# Shaping a minibinder against a bacterial YecA family protein

The target is a bacterial protein of the YecA family, and the sequence used here may represent just one domain of it.

Target sequence: MQFSEIQEILIKINSINDVAESHGVASGMLVANTTADQLDWIKQVMGEIEESDLPPDDVIELMGSWFNEIKNHLQDSNLRYELCLPDDDQTLEKRVTALQEWCRGFIMGIAMSGIKDFDELPEDTRDLISDFSRISAEEEFDLDNTDEAEIAYADISQYVRIGVLLINEELQPMKTTSTIH

The binding site is mostly helical, with loops along its edge. It combines hydrophobic side chains with many polar ones, especially aspartates and glutamates. The binder is a helical miniprotein of 70 residues.

Starting binder: MRSSPEVSRRYLKILRELIQSNSSFVDAFLKALEELGIFDDDDEFLERQSPSQLKRIIVAVLKFFRRARR

Predicted starting complex, target first:
Amino acid sequence: MQFSEIQEILIKINSINDVAESHGVASGMLVANTTADQLDWIKQVMGEIEESDLPPDDVIELMGSWFNEIKNHLQDSNLRYELCLPDDDQTLEKRVTALQEWCRGFIMGIAMSGIKDFDELPEDTRDLISDFSRISAEEEFDLDNTDEAEIAYADISQYVRIGVLLINEELQPMKTTSTIH
Amino acid sequence: MRSSPEVSRRYLKILRELIQSNSSFVDAFLKALEELGIFDDDDEFLERQSPSQLKRIIVAVLKFFRRARR
């Protein structure tokens, strides 16, 4: 699903989350629980709504399609999973802001997954979640649009992507709600 | 439920994509191998490693990458 297509969906439902944050939430939910409910994700993306305020069925279907695509990419043998961030032709400020929102969403998605005891998570997973939290809160990113700043953004975004893939591998055997193990 | 060879292939691909990213991760990879006492880094060697060994290498790479950042 293309970035612009997803953005149009979020506009139609007056979502409180942007594209990057919404992708982050889905990613966090799915790495912690492969059977995560797509309706829980849709409700999070839309914010607090009543049942009568649900979007039209075709919008729900498109969002479910995107959620399933994220799940399939996380499980893909060719590791097609990518962070959903603005294109490189956007300003560095916009891309860094989106990365920070993505990290915030991921932490929210982990929290929504029902993991009961964060101290029982693998040390590597806890370290990565802590780093994502630090990235989301960082106020001193270099936004001067220099080669060094672009390299730093690329390095940090790849770190986050690889971190997600590693967490996904570590948490697959977690005993949450799945009996697949 | 994933088989052990499938898990190894996924960790191996993660590691390969990490070290193909840029020089910062390549440098961290070399430092990680040195700390772990690993003196062989060719594709055949990496393909023969267990899932747990590949994970140890990936984790070490990420730790050295974090240490190198300002």

All structures and binding outcomes described here come from computation, and none has been measured.

At the start, binder helix 1 lies against the target's Ile162, Leu165, Leu166 and Glu169 and the loop around its Leu79. Binder helix 2 meets target Asp155, while helix 4 reaches from target Glu170 to Tyr159 and Asp131. Each round makes one edit to the baseline, the best design so far, and is judged against it.

## The face of helix 1 and the end of helix 4

Round 1 makes the edit I14M in helix 1, which is predicted to improve binding greatly. The binder's Ile14 rests against target Leu79, Ile162 and Leu165. Methionine keeps Ile162 and Leu165 and exchanges Leu79 for Glu169, while binder Arg10 picks up Leu79. Farther away, the salt bridge to target Asp131 passes from binder Arg66 to Arg69, and binder Ile58 leaves target Leu166.

Methionine is longer and more flexible than the β-branched isoleucine, so it plausibly fits this hydrophobic surface better, although the contacts alone do not explain so large a gain. I14M joins the baseline.

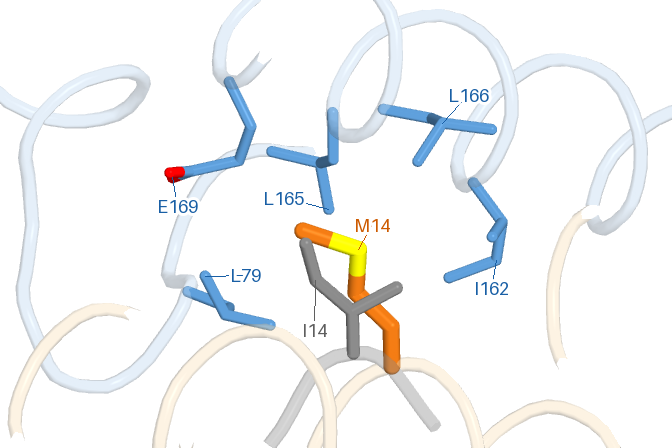
I14M is shown with the old side chain in gray, the new one in orange, and target Leu79, Ile162, Leu165, Leu166 and Glu169 in blue. The close-ups each come from a single predicted structure, whose polar contacts are dashed; the discussion ignores those that don't recur across predictions.

Round 2 tries L18H, one turn along the helix, and the variant is predicted to bind far more weakly. The binder's Leu18 sits against target Ile162, whereas the histidine variant cannot be placed reliably on the target. A polar ring is probably a poor substitute beside an aliphatic side chain that offers no hydrogen bond. Leucine stays.

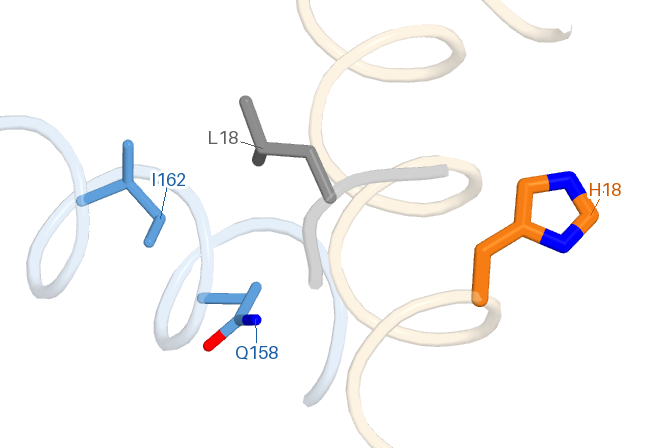
L18H is overlaid on the earlier design's pose, beside target Gln158 and Ile162.

In round 3, R66N in helix 4 leaves predicted binding about the same. The binder's Arg66 touches target Asp131 and Tyr159 and hydrogen bonds to the tyrosine. Asparagine still lies against the tyrosine and hydrogen bonds to both residues. Binder Met14 and Ile58 gain contact with target Leu166, but binder Arg69 loses its bridge to Asp131. These changes appear to cancel, and the edit is not adopted.

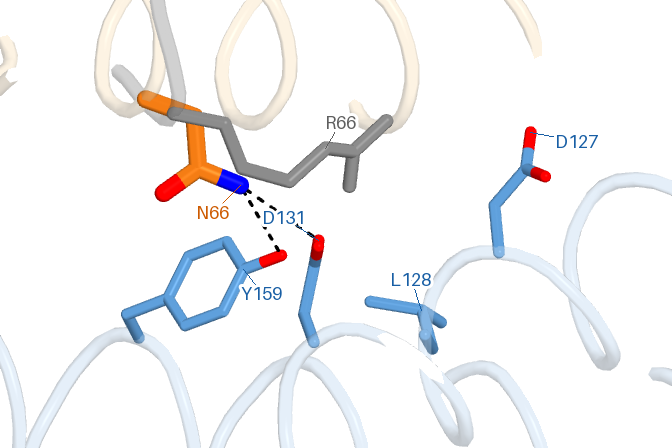
R66N appears with target Asp127, Leu128, Asp131 and Tyr159.

Round 4 introduces V7Y early in helix 1, and the design ranks far lower. The binder's Val7 only grazes target Glu169. With tyrosine, the binder shifts and the new ring meets target Phe141 and Asp142, outside the original site. Binder Arg10 loses its hydrogen bond to the backbone of target Gln75 and its packing against Glu169, and binder Tyr11 leaves target Leu166. The bulky ring seems incompatible with the original seating of helix 1, and valine is retained.

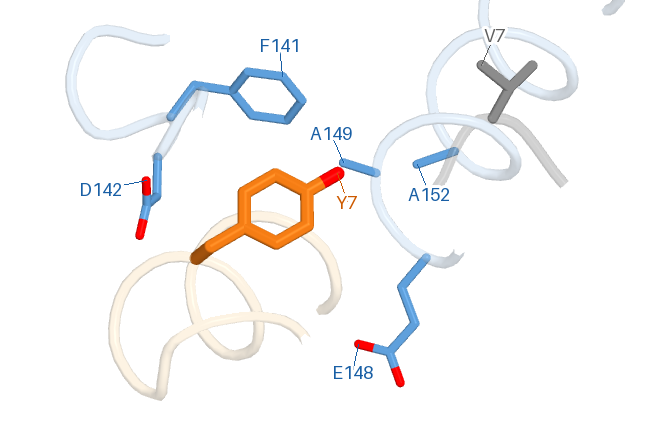
V7Y is drawn near target Phe141, Asp142 and Glu148, with the old binder superposed on the new pose.

R69K, the helix 4 edit of round 5, is predicted to impair binding. The binder's Arg69 forms a salt bridge with target Asp131 and leans on Ile156. Lysine pairs with target Asp155 instead, and binder Arg66 takes over Asp131. Because the charge is conserved, the likelier cost is the lost packing, which arginine's longer side chain and flat guanidinium group are better able to supply. Arg69 remains.

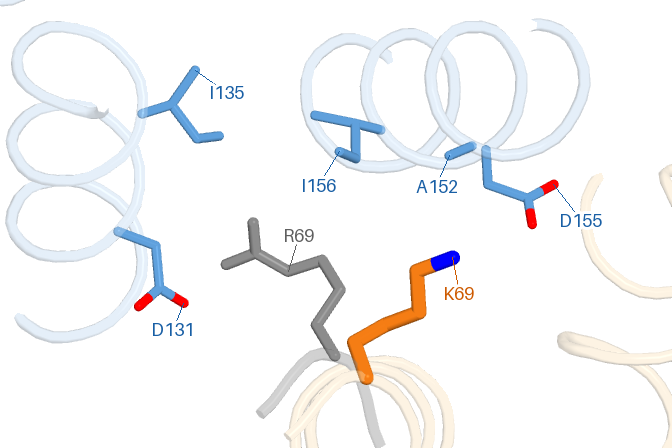
R69K is shown among target Asp131, Ile135, Ala152, Asp155 and Ile156.

## Around target Leu166, Glu169 and Glu170

Round 6 tests Y11F in helix 1, which is predicted to diminish binding sharply. The binder's Tyr11 lies across target Leu166 and Glu169, and with phenylalanine no dependable binding arrangement emerges. Only a hydroxyl group has been removed, which suggests that the ring's polar tip matters. Tyr11 shows no hydrogen bond to the target, however, so the contacts leave the loss unexplained. The edit is dropped.

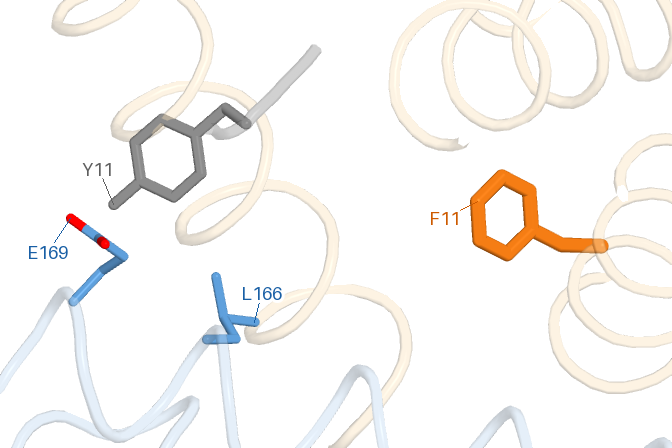
Y11F is placed on the earlier design's pose, next to target Leu166 and Glu169.

With K55G in helix 4, the design of round 7 ranks far below the baseline. The binder's Lys55 lies along target Glu170 and forms a salt bridge with it. Glycine can do neither, and in a shifted pose it merely brushes target Ile162. Binder Met14, Ser24 and Arg69 lose interactions with target Glu169, Asp155 and Asp131, respectively. The lysine may therefore help position the whole binder, and glycine could also loosen the helix. Lys55 is kept.

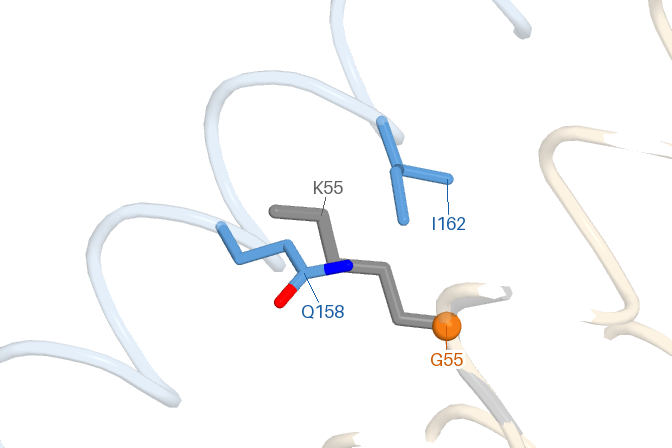
K55G appears with target Gln158 and Ile162, with the old binder overlaid on the new pose.

Round 8 returns to helix 1 with Y11N, and predicted binding is much weaker. Asparagine is polar but has no ring to spread over target Leu166 and Glu169, and the variant finds no convincing placement. Taken with Y11F, this suggests that neither an aromatic ring nor a small polar group is enough alone. Tyrosine, which combines a ring with a polar tip, stays in the baseline.

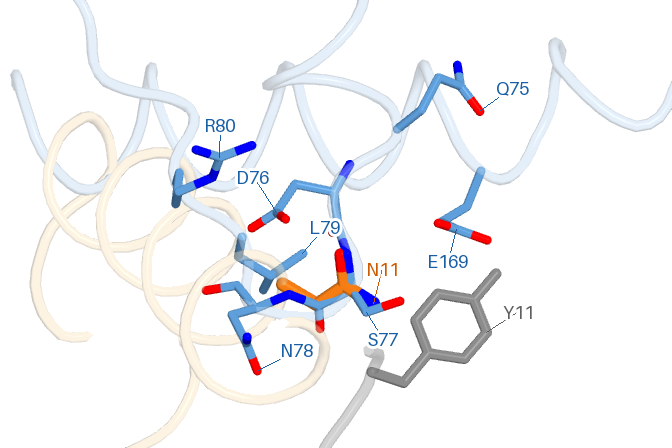
Y11N is overlaid on the earlier design's pose, with target Gln75 through Arg80 and Glu169.

## The binder's termini

Round 9 changes the C-terminal residue with R70H, and the ranking is essentially unchanged. The binder's Arg70 has no consistent partner, and histidine only skims target Arg134. The bridge to target Asp131 moves from binder Arg69 to Arg66, which stops packing against target Tyr159. Position 70 appears peripheral, and the baseline stands.

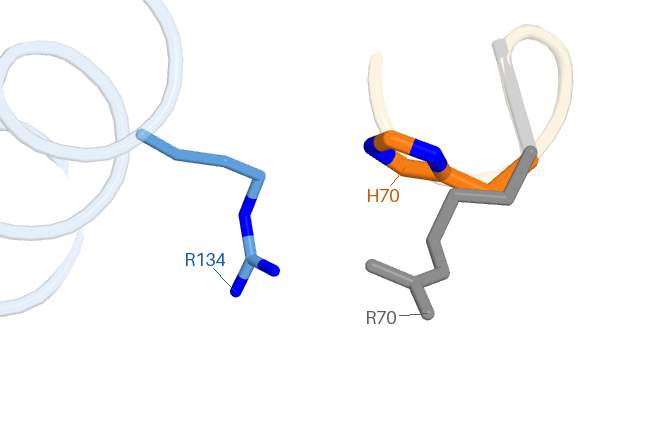
R70H is shown beside target Arg134.

At the N terminus, M1F in round 10 makes no appreciable difference to predicted binding. The binder's Met1 has a glancing contact with target Pro173, and phenylalanine has an equally faint one with Thr176. A hydrophobic side chain generally contributes by being buried, and this loop position seems to offer little burial. The edit is not carried forward.

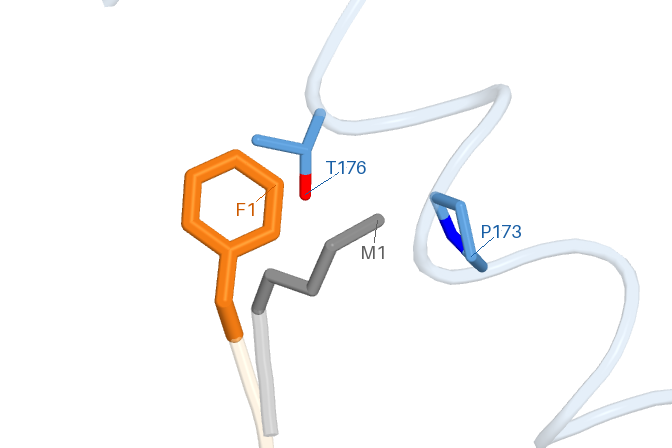
M1F is drawn with target Pro173 and Thr176.

## Along helix 4

Round 11 makes the edit F65V, which is predicted to boost binding. The binder's Phe65 presses against target Asp155 and Tyr159, whereas valine scarcely reaches Asp155. Target Tyr159 also loses its packing with binder Phe25 and its hydrogen bond with binder Arg66, and binder Arg69 gives up its bridge to target Asp131. In return, binder Met14 gains target Leu79 and Leu166, and binder Ile58 regains Leu166.

One interpretation is that removing the large ring lets the binder settle more closely onto the hydrophobic patch. A side chain can touch the target without being the best choice for its position. The baseline now carries I14M/F65V.

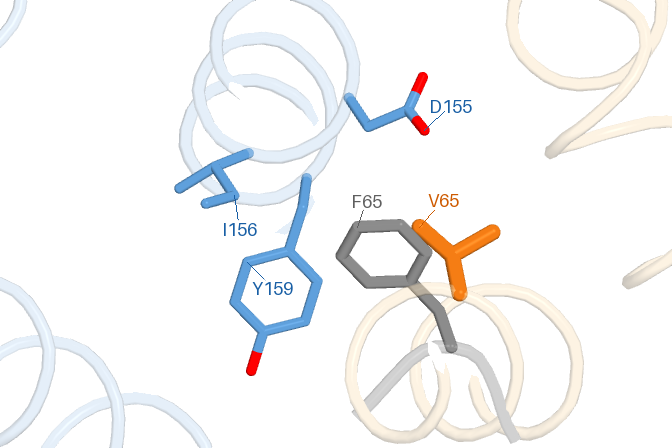
F65V appears with target Asp155, Ile156 and Tyr159.

In round 12, K55Y is predicted to impair binding severely. The binder's new tyrosine hydrogen bonds to target Asp124 and Glu170 and rests against Asp124 and Leu166, but the salt bridge to Glu170 is gone. Along the helix, binder Arg66 leaves target Ile135 and approaches the like charge of target Arg134, while binder Arg69 loses target Ile151 and Ala152. Neutral contacts apparently cannot replace a positive charge at this acidic spot, and the baseline keeps lysine.

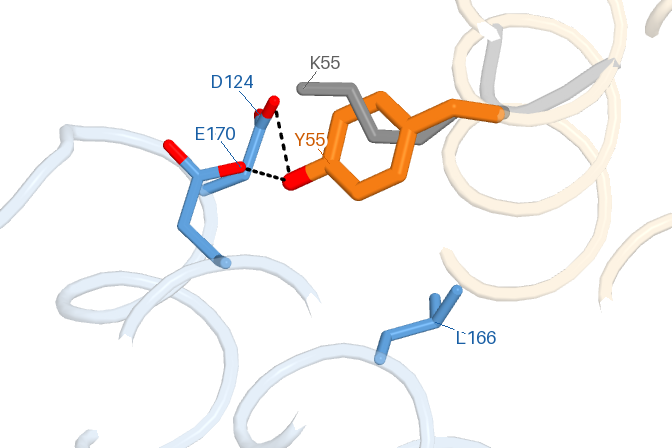
K55Y is shown with target Asp124, Leu166 and Glu170.

The V59I variant of round 13 ranks about level with the baseline. The binder's Val59 touches target Asp124, and isoleucine keeps that contact while also reaching Leu166. There seems to be room for the extra carbon but little to gain from it, so valine remains.

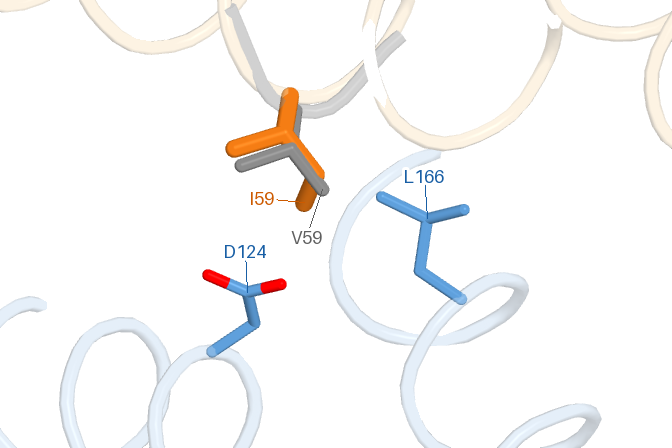
V59I is drawn beside target Asp124 and Leu166.

## The polar borders of the site

Round 14 applies F25H to helix 2, and the variant is predicted to bind more weakly. The binder's Phe25 lies against target Asp155 and Gln158, while histidine makes only marginal contact with Asp155. Hydrogen bonds from binder Ser21 to Gln158 and from binder Ser24 to Asp155 disappear, as does the contact of binder Leu18 with target Ile162. Although its partners are polar, the phenyl ring probably provides packing that holds its neighbors in place. Phe25 is retained.

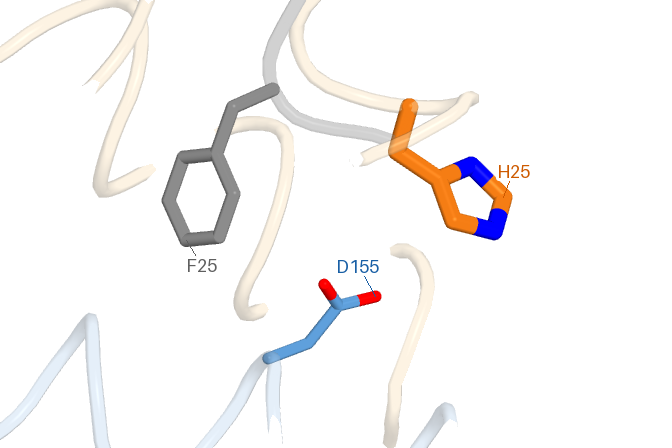
F25H appears near target Asp155, with the old binder superposed on the new pose.

Round 15 brings K13L to helix 1, with little change in predicted binding. The binder's Lys13 rests on target Asn78 and Leu79. Leucine keeps only Leu79, while binder Arg9 gains hydrogen bonds to target Asn78 and the backbone of Ser77. The charge at position 13 looks dispensable, perhaps because Arg9 compensates. The baseline is unchanged.

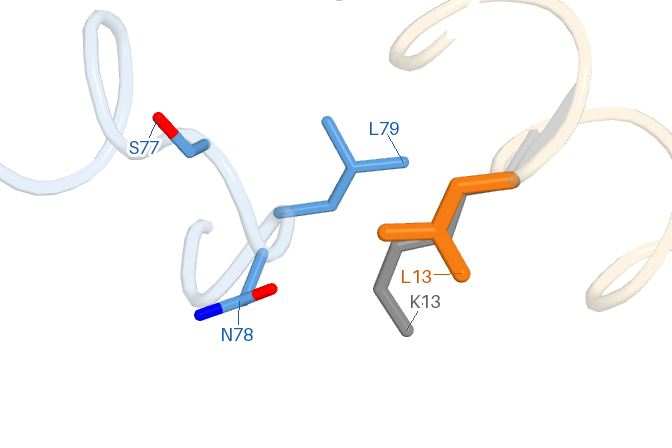
K13L is shown with target Ser77, Asn78 and Leu79.

In round 16, K55A in helix 4 ranks lower. The binder's alanine touches target Leu166 but cannot pair with Glu170, and the binder moves. Its Arg10 abandons hydrogen bonds to the backbone of target Leu74, Gln75 and Asp76 in favor of Asn78, and its Val7 meets target Ser77. Alanine favors helices, so the earlier result with glycine is unlikely to reflect flexibility alone. Glycine, tyrosine and alanine all remove the salt bridge, making its loss the most plausible shared cause. Lys55 stays.

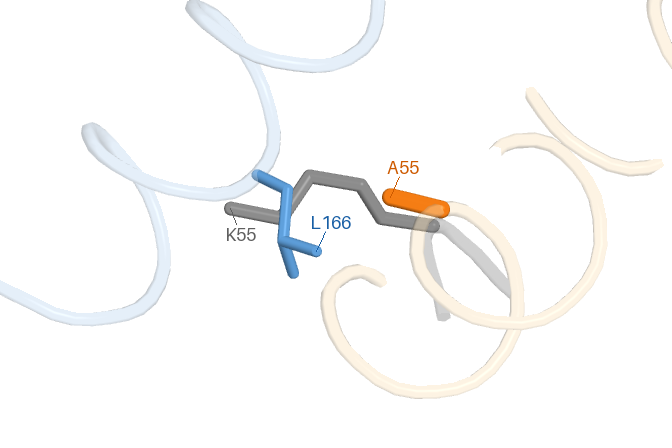
K55A is drawn beside target Leu166, with the old binder overlaid on the new pose.

## The interface as a whole

The best design carries I14M/F65V. It is predicted to bind far more tightly than the starting binder, and its interface is modelled with confidence.

Final binder: MRSSPEVSRRYLKMLRELIQSNSSFVDAFLKALEELGIFDDDDEFLERQSPSQLKRIIVAVLKFVRRARR

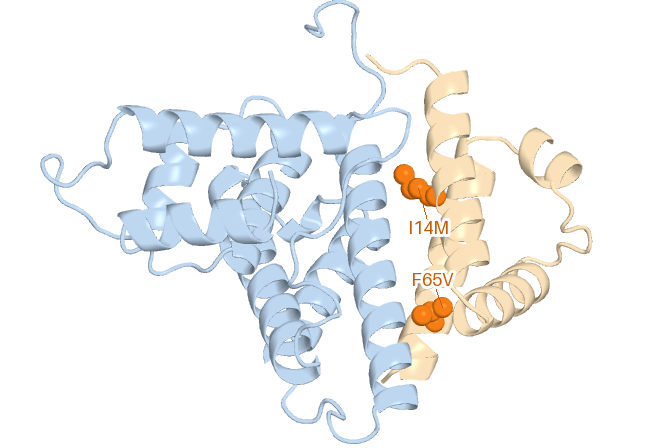
The whole final complex shows the target in pale blue and the binder in pale orange, with the side chains that differ from the start as orange spheres.

The predictions favor a binder that covers target Leu79, Ile162, Leu165 and Leu166 with well-fitted hydrophobic side chains. On the binder, these are a flexible methionine at 14, leucine at 18 and tyrosine, hydroxyl included, at 11, supported by Ile58 and Leu62. Phenylalanine is preferred to histidine at 25, against target Asp155 and Gln158, whereas at 65 the smaller valine is preferred to phenylalanine.

Around this patch, the predictions favor positive charges facing the target's acids. Binder Lys55 pairs with target Glu170, and binder Arg69 pairs with target Asp155 while lying against Ile151, Ala152 and Ile156. Binder Arg10, though never edited, links target Glu169 to the backbone of target Leu74 through Asp76. Binder Ser21, Asn22 and Ser24 add hydrogen bonds to target Gln158 or Asp155.

Binder positions 1, 13, 59, 66 and 70 each tolerate the one replacement tried, without clear benefit. The changes to avoid, according to the predictions, are histidine at 18 or 25, a bulky tyrosine at 7, lysine at 69, loss of the tyrosine at 11, and loss of the positive charge at 55.